Mutating an antibody Fv against a Micromonospora protein

The target is a von Hippel-Lindau disease tumour suppressor beta domain-containing protein from Micromonospora, possibly just one domain: MRSTGGGRSTYVDFVNARRERVVVYWLDWDGRRRQYRTLGPGESYRQQTYVGHPWVVTNDRGWALACFQPEPETRRAVVR

The starting Fv, numbered sequentially along each chain: VH: QVQLQESGPGLVKPSQTLSLTCSFSGFSDPIDVHIMGWIRQPSGKGLEWLAYIYYDDSTRYNPSLKSRLTISKDTSKNQVSLKITSVTAADTAVYFCARVNHLVLDYWGQGTLVTVSS VL: DIQMTQSTSSLSASVGDRVTITCRASQRISYGFAWYQQKPGKAVKLLIYYTSRLQSGVPSRFSGSGSGTDYTLTISSLQQEDFATYFCQQVYDYPYTFGQGTKLEIK

This is the structural model for those sequences.
Amino acid sequence: MRSTGGGRSTYVDFVNARRERVVVYWLDWDGRRRQYRTLGPGESYRQQTYVGHPWVVTNDRGWALACFQPEPETRRAVVR
Amino acid sequence: QVQLQESGPGLVKPSQTLSLTCSFSGFSDPIDVHIMGWIRQPSGKGLEWLAYIYYDDSTRYNPSLKSRLTISKDTSKNQVSLKITSVTAADTAVYFCARVNHLVLDYWGQGTLVTVSS
Amino acid sequence: DIQMTQSTSSLSASVGDRVTITCRASQRISYGFAWYQQKPGKAVKLLIYYTSRLQSGVPSRFSGSGSGTDYTLTISSLQQEDFATYFCQQVYDYPYTFGQGTKLEIK
């Protein structure tokens, strides 16, 4: 998966519902992981992004836990 | 609202270590969840990217300076610091800290001048 | 390293003019590209990121375009406050290099 141009601005509310730290990555226009931030257990934050810009959330070992695609409406992206 | 303020020694002698601090406020989240960077500008010259520090304290350095640079953060003080060892006159510049968002520097401090002179 | 070249170091223009500032990359950089504005005594200001996306709070007279190696910043109707130095930057590949700057001066 990779980011595409022309998508509208939107938000994703990332929520770490796991008991361990997770790492939030944006997948760039070539599909490369770009680290944006970490979330400790129970933490959340709002990320500004664009429709067509996929995100991957991993554990501390880099294992993908979930992939999220932003929608025109603000959505919660819960990692369980 | 994000606000960034650099602090530095003003004058440093050659071969010494240059230490810079960036204080910030207005963040909705702790500093340890932000990507922060340092950029410099020698007098009358262009901008040079120096270093980023990421959420997990991982770092990226400009390869031309990598052996002399150390970027760090102190969450308890809301500060990011940069050290440059073994300075020469070529390190004379205005030094900026900035926040990284969307891979780019979306907020910059005012800059602080550091002069390397004996 | 990806070299960013702003071929024009200084450009003179009048209020109301349409101004175009160019930047060329030594290789393809996709959308990993930004424009900044610098005025003496002020913090550097992000104008454009991802080649063409306008930063919040930047006037709509600023626009960015480009692809591959050739990128432009356009000011559709120059205002008094727009006289400044403009820098491009690539953020596609490490290290994240800047252009040398283009100083926009009053004619």

Every structure and binding outcome here is a computational prediction, not a measurement.

Round 1. Say we engineer light-chain Y31W/Y49F/R53F into the starting Fv, our first reference. Gain, loss, or no real change in binding? Prediction: loss. In the reference, light-chain Y31 rests on target W29, while Y49 and R53 hydrogen-bond to target Y50 and the G7 backbone, respectively. Phenylalanine side chains cannot make those bonds, which may matter, but the variant cannot be placed reliably.

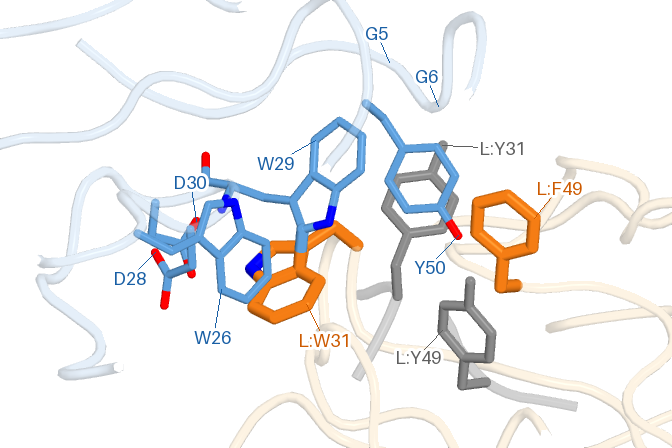
Light-chain Y31W/Y49F near target W29 and Y50, with old side chains gray, new ones orange and target residues blue. Each close-up shows one of several predicted models, with close polar atoms joined by dashes; some don't hold up in repeat predictions, and the text doesn't count them.

Round 2. True or false: heavy-chain Y55F with light-chain Y49F/R53M strengthens binding. Prediction: false; binding gets weaker. Heavy-chain Y55, in CDR-H2, lies against target Q35 and T38. The mutations strip its hydroxyl and the same light-chain hydrogen-bonding groups as before, though the new contacts are uncertain.

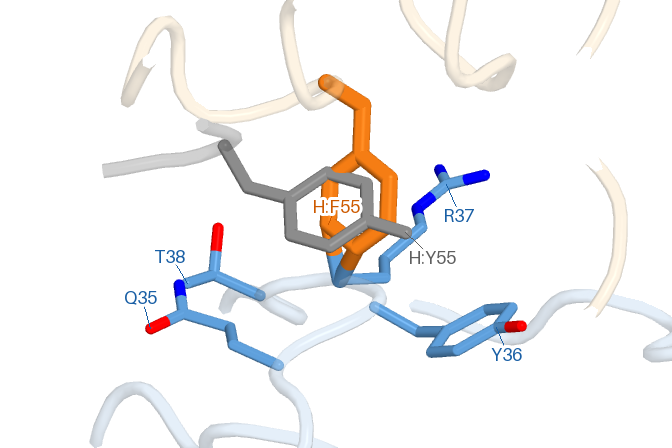
Heavy-chain Y55F beside target Q35 through T38.

Round 3. In which direction does heavy-chain D56Y with light-chain S30L/R53F push binding? Prediction: downward. Heavy-chain D56 and light-chain S30 only graze target R21 and D30, respectively, so light-chain R53 has the most obvious contacts to lose. Without a dependable pose, the cause stays open.

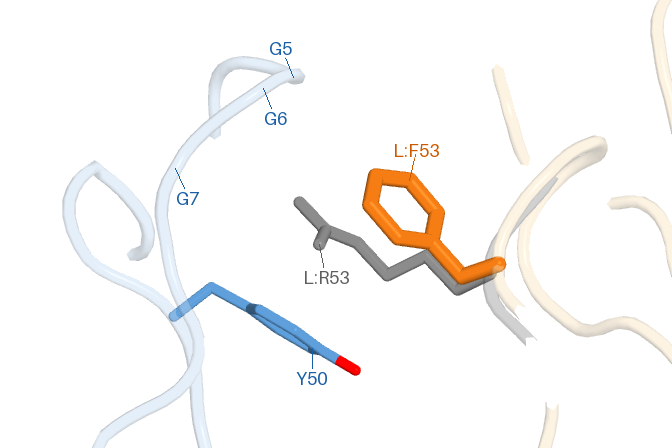
Light-chain R53F, overlaid on the reference pose, near target G7 and Y50.

Round 4. Would heavy-chain Y55W/L103Y with light-chain R28Y make a stronger or a weaker candidate? Prediction: neither; it seems equivalent. Heavy-chain W55 settles against target Y36 and R37, and heavy-chain Y103 adds target Y36 to the leucine's partners, W26 and R34. Light-chain position 28 trades its salt bridge to target D30 for a hydrogen bond, and heavy-chain D29 loses its bridge to target R37. Added packing may offset lost charge pairs.

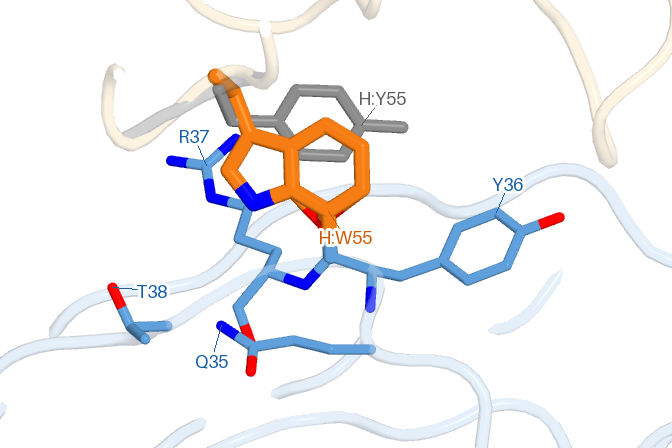
Heavy-chain Y55W near target Y36 and R37, with the reference overlaid on the new pose.

Round 5. Say we introduce light-chain Y49L/R53I/D93Y. Gain, loss, or no real change? Prediction: no real change. Light-chain L49 and I53 replace hydrogen bonds with packing, against target Y50 and target G5 and G6, while light-chain D93Y gives up a salt bridge to target R32. New hydrogen bonds elsewhere, including heavy-chain N101 to target Q48, may compensate. The starting Fv remains the reference.

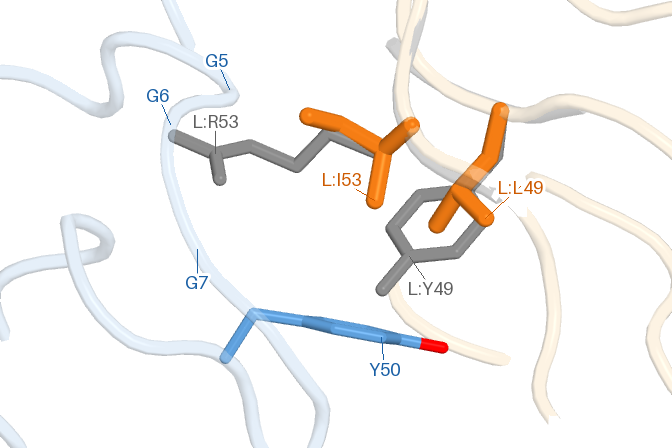
Light-chain Y49L/R53I near target G5, G6 and Y50, with the reference overlaid on the new pose.

Round 6. True or false: heavy-chain V33W/L103E/V104I strengthens binding. Prediction: true, binding improves. In CDR-H3, L103 only packs against target W26 and R34, whereas E103 forms a salt bridge with R34 and a hydrogen bond with target Y36. A carboxylate plausibly suits these two donors. Heavy-chain position 33 moves from target R37 to R46, and heavy-chain position 104 still makes no lasting contact. The pose also shifts, and no single mutation can claim the credit. This variant becomes the reference.

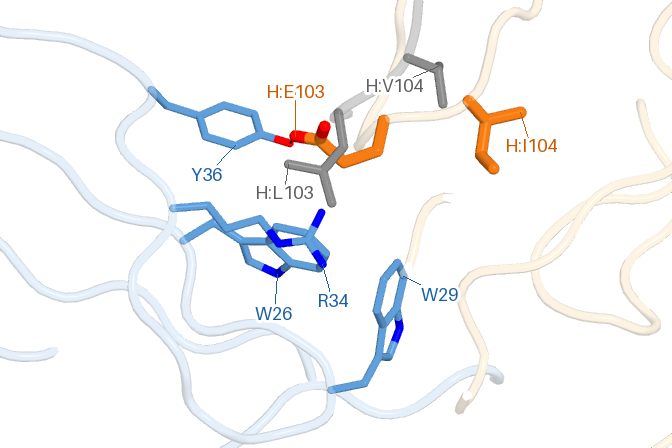
Heavy-chain L103E/V104I with target W26, R34 and Y36.

Round 7. In which direction does light-chain Y50W/Y92M/D93W push binding? Prediction: downward. Light-chain W50 keeps the tyrosine's contacts with target W29, Y50 and H53 and adds G5. In CDR-L3, however, M92 loses the hydrogen bond to target D30, and W93 merely leans on target R32 instead of pairing with its charge. These polar losses may outweigh the extra packing.

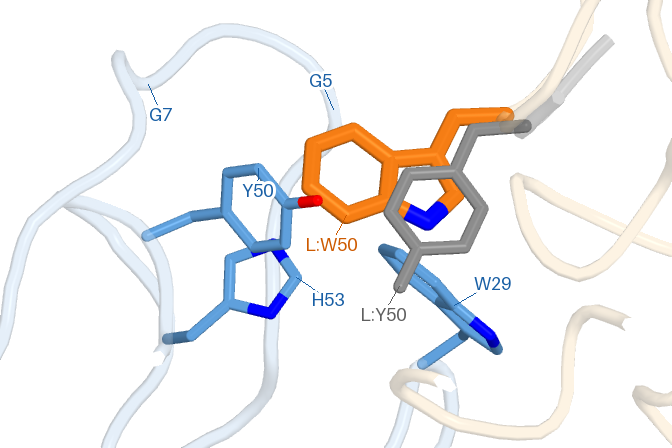
Light-chain Y50W among target G5, W29, Y50 and H53.

Round 8. Would heavy-chain I35Q/Y55N/N101P be a stronger or a weaker candidate? Prediction: weaker, it seems. Heavy-chain I35 and Y55 both sit against target Y36 in the reference, and heavy-chain Y55 and N101 hydrogen-bond to target Q47 and Q48, respectively. Amides offer less nonpolar surface and proline could distort CDR-H3, but no trustworthy pose emerges to check this.

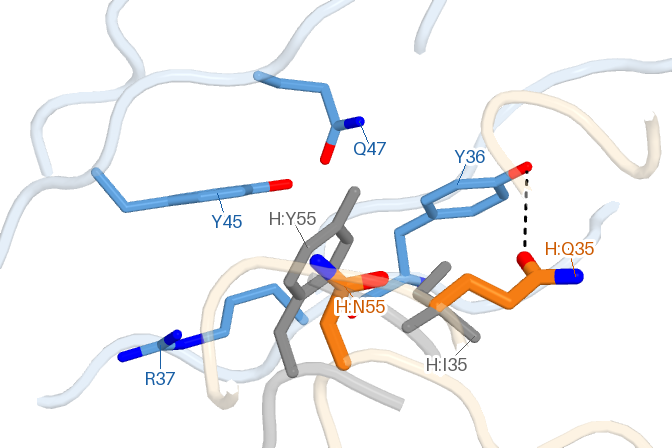
Heavy-chain I35Q/Y55N near target Y36, Y45 and Q47.

Round 9. Say we build in light-chain Y50D/Y92T/Y96F. Gain, loss, or no real change? Prediction: a large loss. Light-chain Y50 meets the rings of target W29, Y50 and H53, light-chain Y92 engages target D30, R32 and R34, and light-chain Y96 only brushes R34. Removing the two well-connected rings is a plausible cause, although the variant's placement is unresolved.

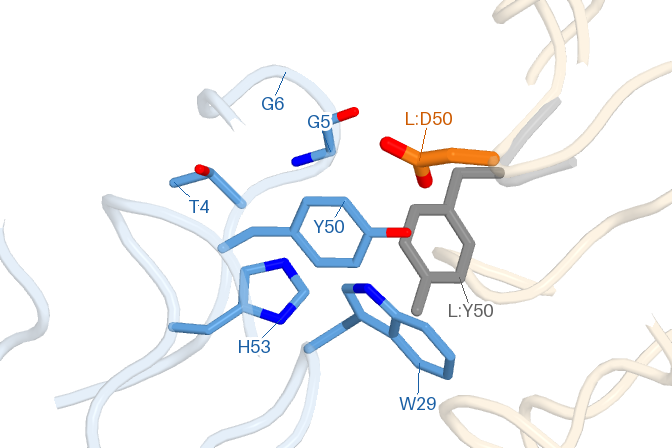
Light-chain Y50D, overlaid on the reference pose, near target W29, Y50 and H53.

Round 10. True or false: heavy-chain Y55G/H102L with light-chain Y31K strengthens binding. Prediction: true, binding improves. Heavy-chain H102 sits among target W26, Y50, H53 and W55, hydrogen-bonding to T49 and the Q48 backbone. Leucine gives up those bonds but keeps the aromatic neighbours and adds target Y36, suggesting that this pocket suits an aliphatic side chain. Heavy-chain G55 sheds most of the tyrosine's contacts, light-chain K31 retains target G5 and W29, and heavy-chain D32 gains a backbone hydrogen bond to target R37. The three mutations, their contributions unseparated, enter the reference.

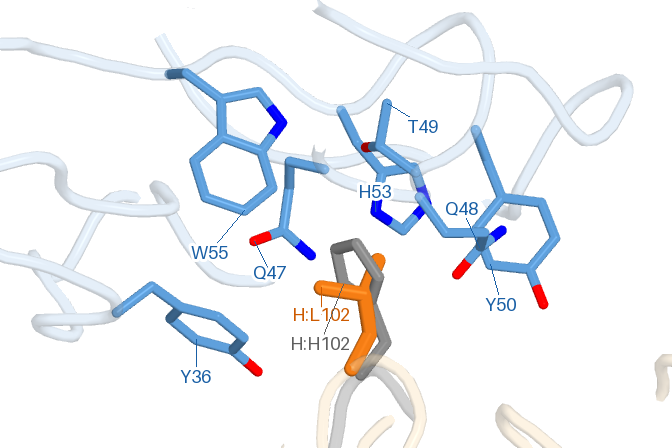
Heavy-chain H102L among target Y36, T49, Y50, H53 and W55.

Round 11. In which direction does light-chain F33L/R53N/V91I push binding? Prediction: downward. Light-chain N53 keeps a hydrogen bond to the target G6 backbone but loses arginine's packing there. Light-chain I91 retains its backbone bond to target R34 and adds W29, while light-chain position 33 has no stable contact either way. These small changes do not clearly explain the decline.

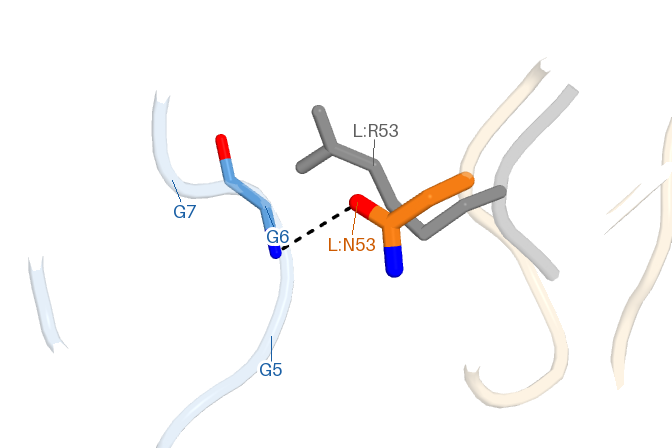
Light-chain R53N beside target G5, G6 and G7.

Round 12. Would heavy-chain W33I with light-chain R28N/Y96W be a stronger or a weaker candidate? Prediction: much weaker, it seems. Heavy-chain W33 covers target Y45 and R46, and light-chain R28 pairs with target D30. Losing that broad ring and that charge may hurt, as may extra bulk at light-chain position 96, near target R34. The modelled complex is too uncertain to tell.

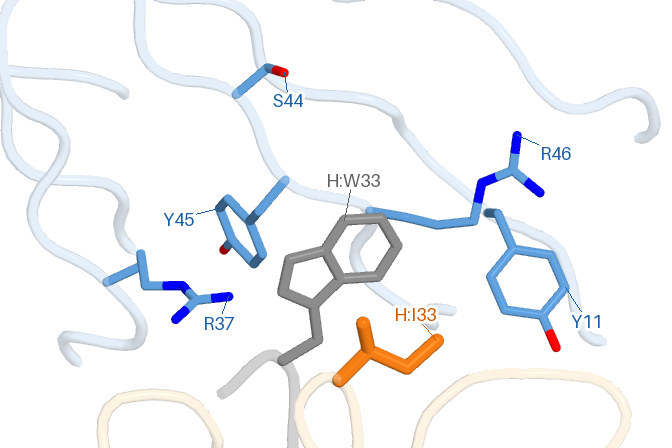
Heavy-chain W33I near target R37, Y45 and R46.

Round 13. Say we make light-chain K31R/R53L/Y92H. Gain, loss, or no real change? Prediction: a large loss. Light-chain R31 gains a salt bridge to target D30 but approaches the like-charged target R2. Light-chain L53 loses the bond to target G6, and light-chain H92 keeps none of the tyrosine's hold on target D30, R32 and R34. The pose shifts and heavy-chain W33 leaves target Y45 and R46, so the damage appears to span both chains.

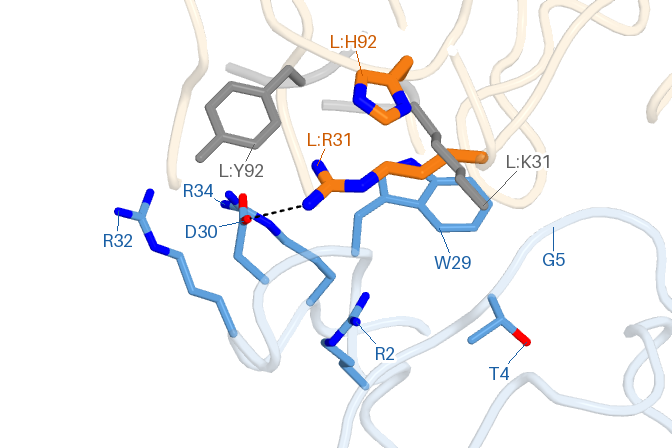
Light-chain K31R/Y92H with target R2, W29, D30, R32 and R34.

Round 14. True or false: heavy-chain D29L/M36F/Y54N strengthens binding. Prediction: true, binding improves. Heavy-chain Y54 only skims target Q35 and Y36, whereas N54 hydrogen-bonds to the Q35 backbone and rests on Y36. A short amide may fit this strand better, and heavy-chain S58 also gains a bond to target Q35. Heavy-chain L29 hardly reaches target R46 and heavy-chain F36 has no persistent contact, but either could act indirectly. All three join the reference.

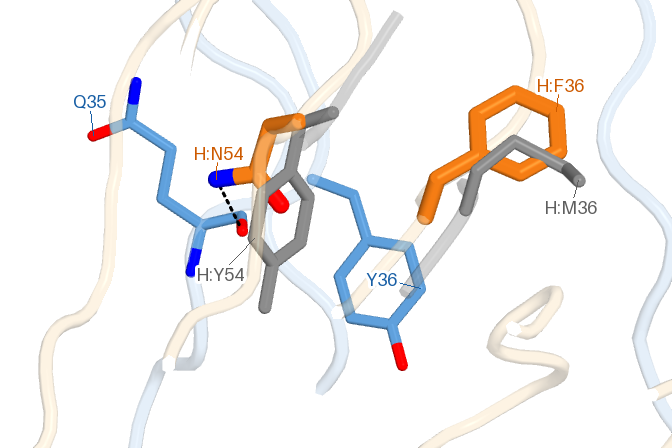
Heavy-chain M36F/Y54N with target Q35 and Y36.

Round 15. In which direction does heavy-chain W33Q/L102N with light-chain Y49S push binding? Prediction: downward. Heavy-chain Q33 still meets target Y45 and bonds to the R46 backbone, but heavy-chain N102 sits only loosely in the leucine's aromatic pocket. Light-chain S49 loses the tyrosine's contact with target Y50. Reduced nonpolar packing is a likely contributor.

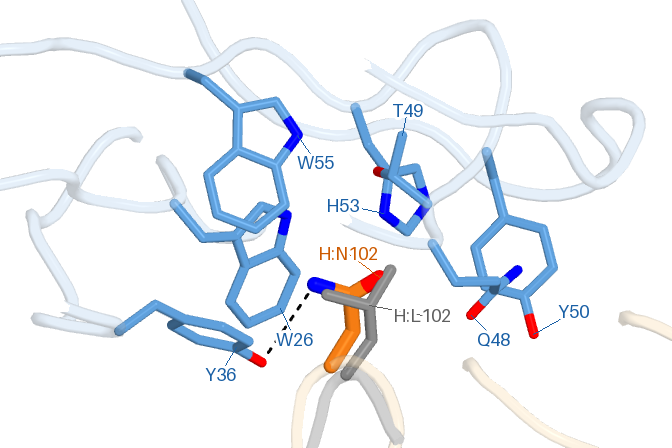
Heavy-chain L102N among target W26, Y36, Y50 and W55.

Round 16. Would heavy-chain W33L/L102H/E103L be a stronger or a weaker candidate? Prediction: weaker, it seems. Heavy-chain L33 exchanges target R46 for R37, and heavy-chain H102 regains its bond to target T49. Heavy-chain L103 still packs but forfeits the salt bridge to target R34 and the bonds to Y36. This fits round 6 in suggesting that glutamate matters, though position 33 changes both times.

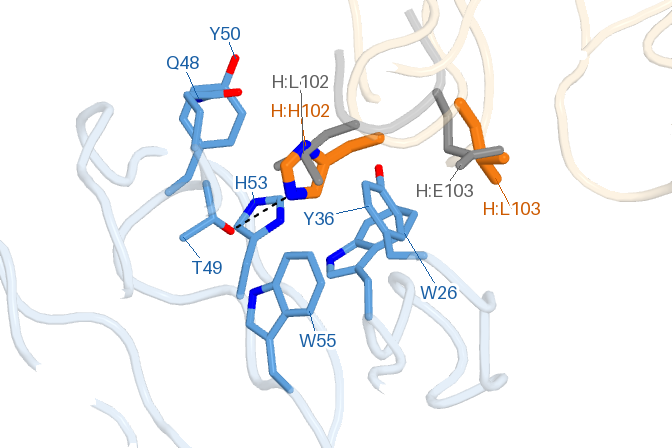
Heavy-chain L102H/E103L near target W26, Y36, T49 and W55.

Round 17. Say we engineer heavy-chain G55W/L102Y with light-chain Y92E. Gain, loss, or no real change? Prediction: a large loss. Tyrosine may overfill the pocket holding heavy-chain L102, tryptophan adds bulk beside target Y36 and R37, and light-chain E92 could repel target D30, formerly a hydrogen-bond partner. With no credible pose, these remain conjectures.

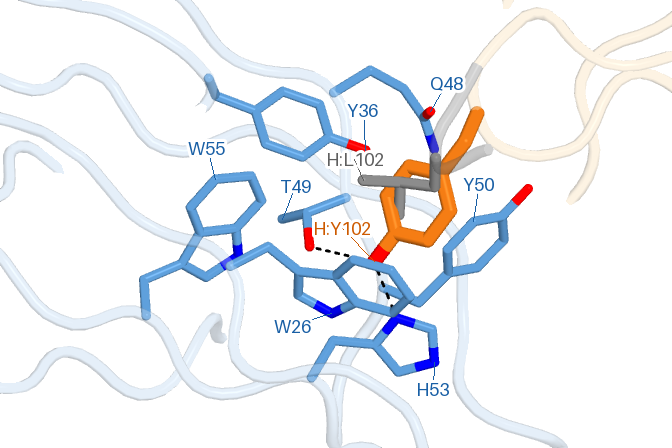
Heavy-chain L102Y among target W26, Y36, Y50 and W55.

The best design is the round 14 reference, carrying heavy-chain D29L/V33W/M36F/Y54N/Y55G/H102L/L103E/V104I and light-chain Y31K. It is predicted to be a far better candidate than the start, with moderate confidence in its interface.

Its sequence: VH: QVQLQESGPGLVKPSQTLSLTCSFSGFSLPIDWHIFGWIRQPSGKGLEWLAYINGDDSTRYNPSLKSRLTISKDTSKNQVSLKITSVTAADTAVYFCARVNLEILDYWGQGTLVTVSS VL: DIQMTQSTSSLSASVGDRVTITCRASQRISKGFAWYQQKPGKAVKLLIYYTSRLQSGVPSRFSGSGSGTDYTLTISSLQQEDFATYFCQQVYDYPYTFGQGTKLEIK

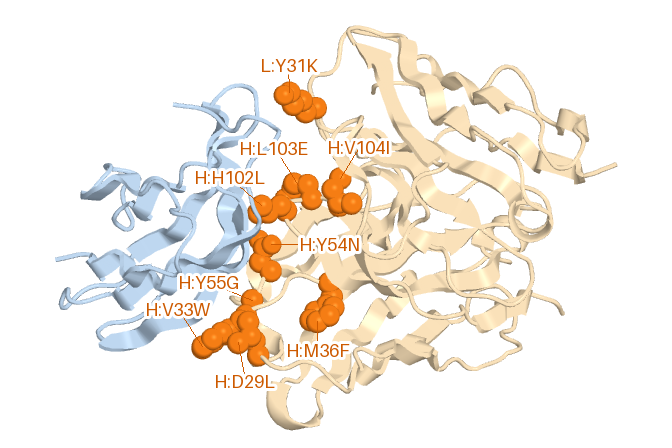
The whole final complex, with the target pale blue, the binder pale orange and mutated side chains as orange spheres.

So what does this target want? Mutations come in groups, so preferences at single positions are inferences. In the heavy chain, the predictions favor leucine at 102 among target W26, Y36, Y50 and W55, and glutamate at 103 against target R34 and Y36. They also favor a broad ring at 33 over target Y45 and R46, and a short amide at 54 along the target Q35 backbone, with glycine beside it.

In the light chain, they favor tyrosine at 50 against target W29, Y50 and H53, tyrosine at 92 beside target D30, and lysine at 31 over target W29. Light-chain Y49, R53 and D93 also contact the target, yet one joint replacement is tolerated. The predictions discourage combinations that remove light-chain Y50 or Y92, shrink heavy-chain W33, neutralize heavy-chain E103, or put a polar or bulkier side chain in place of heavy-chain L102.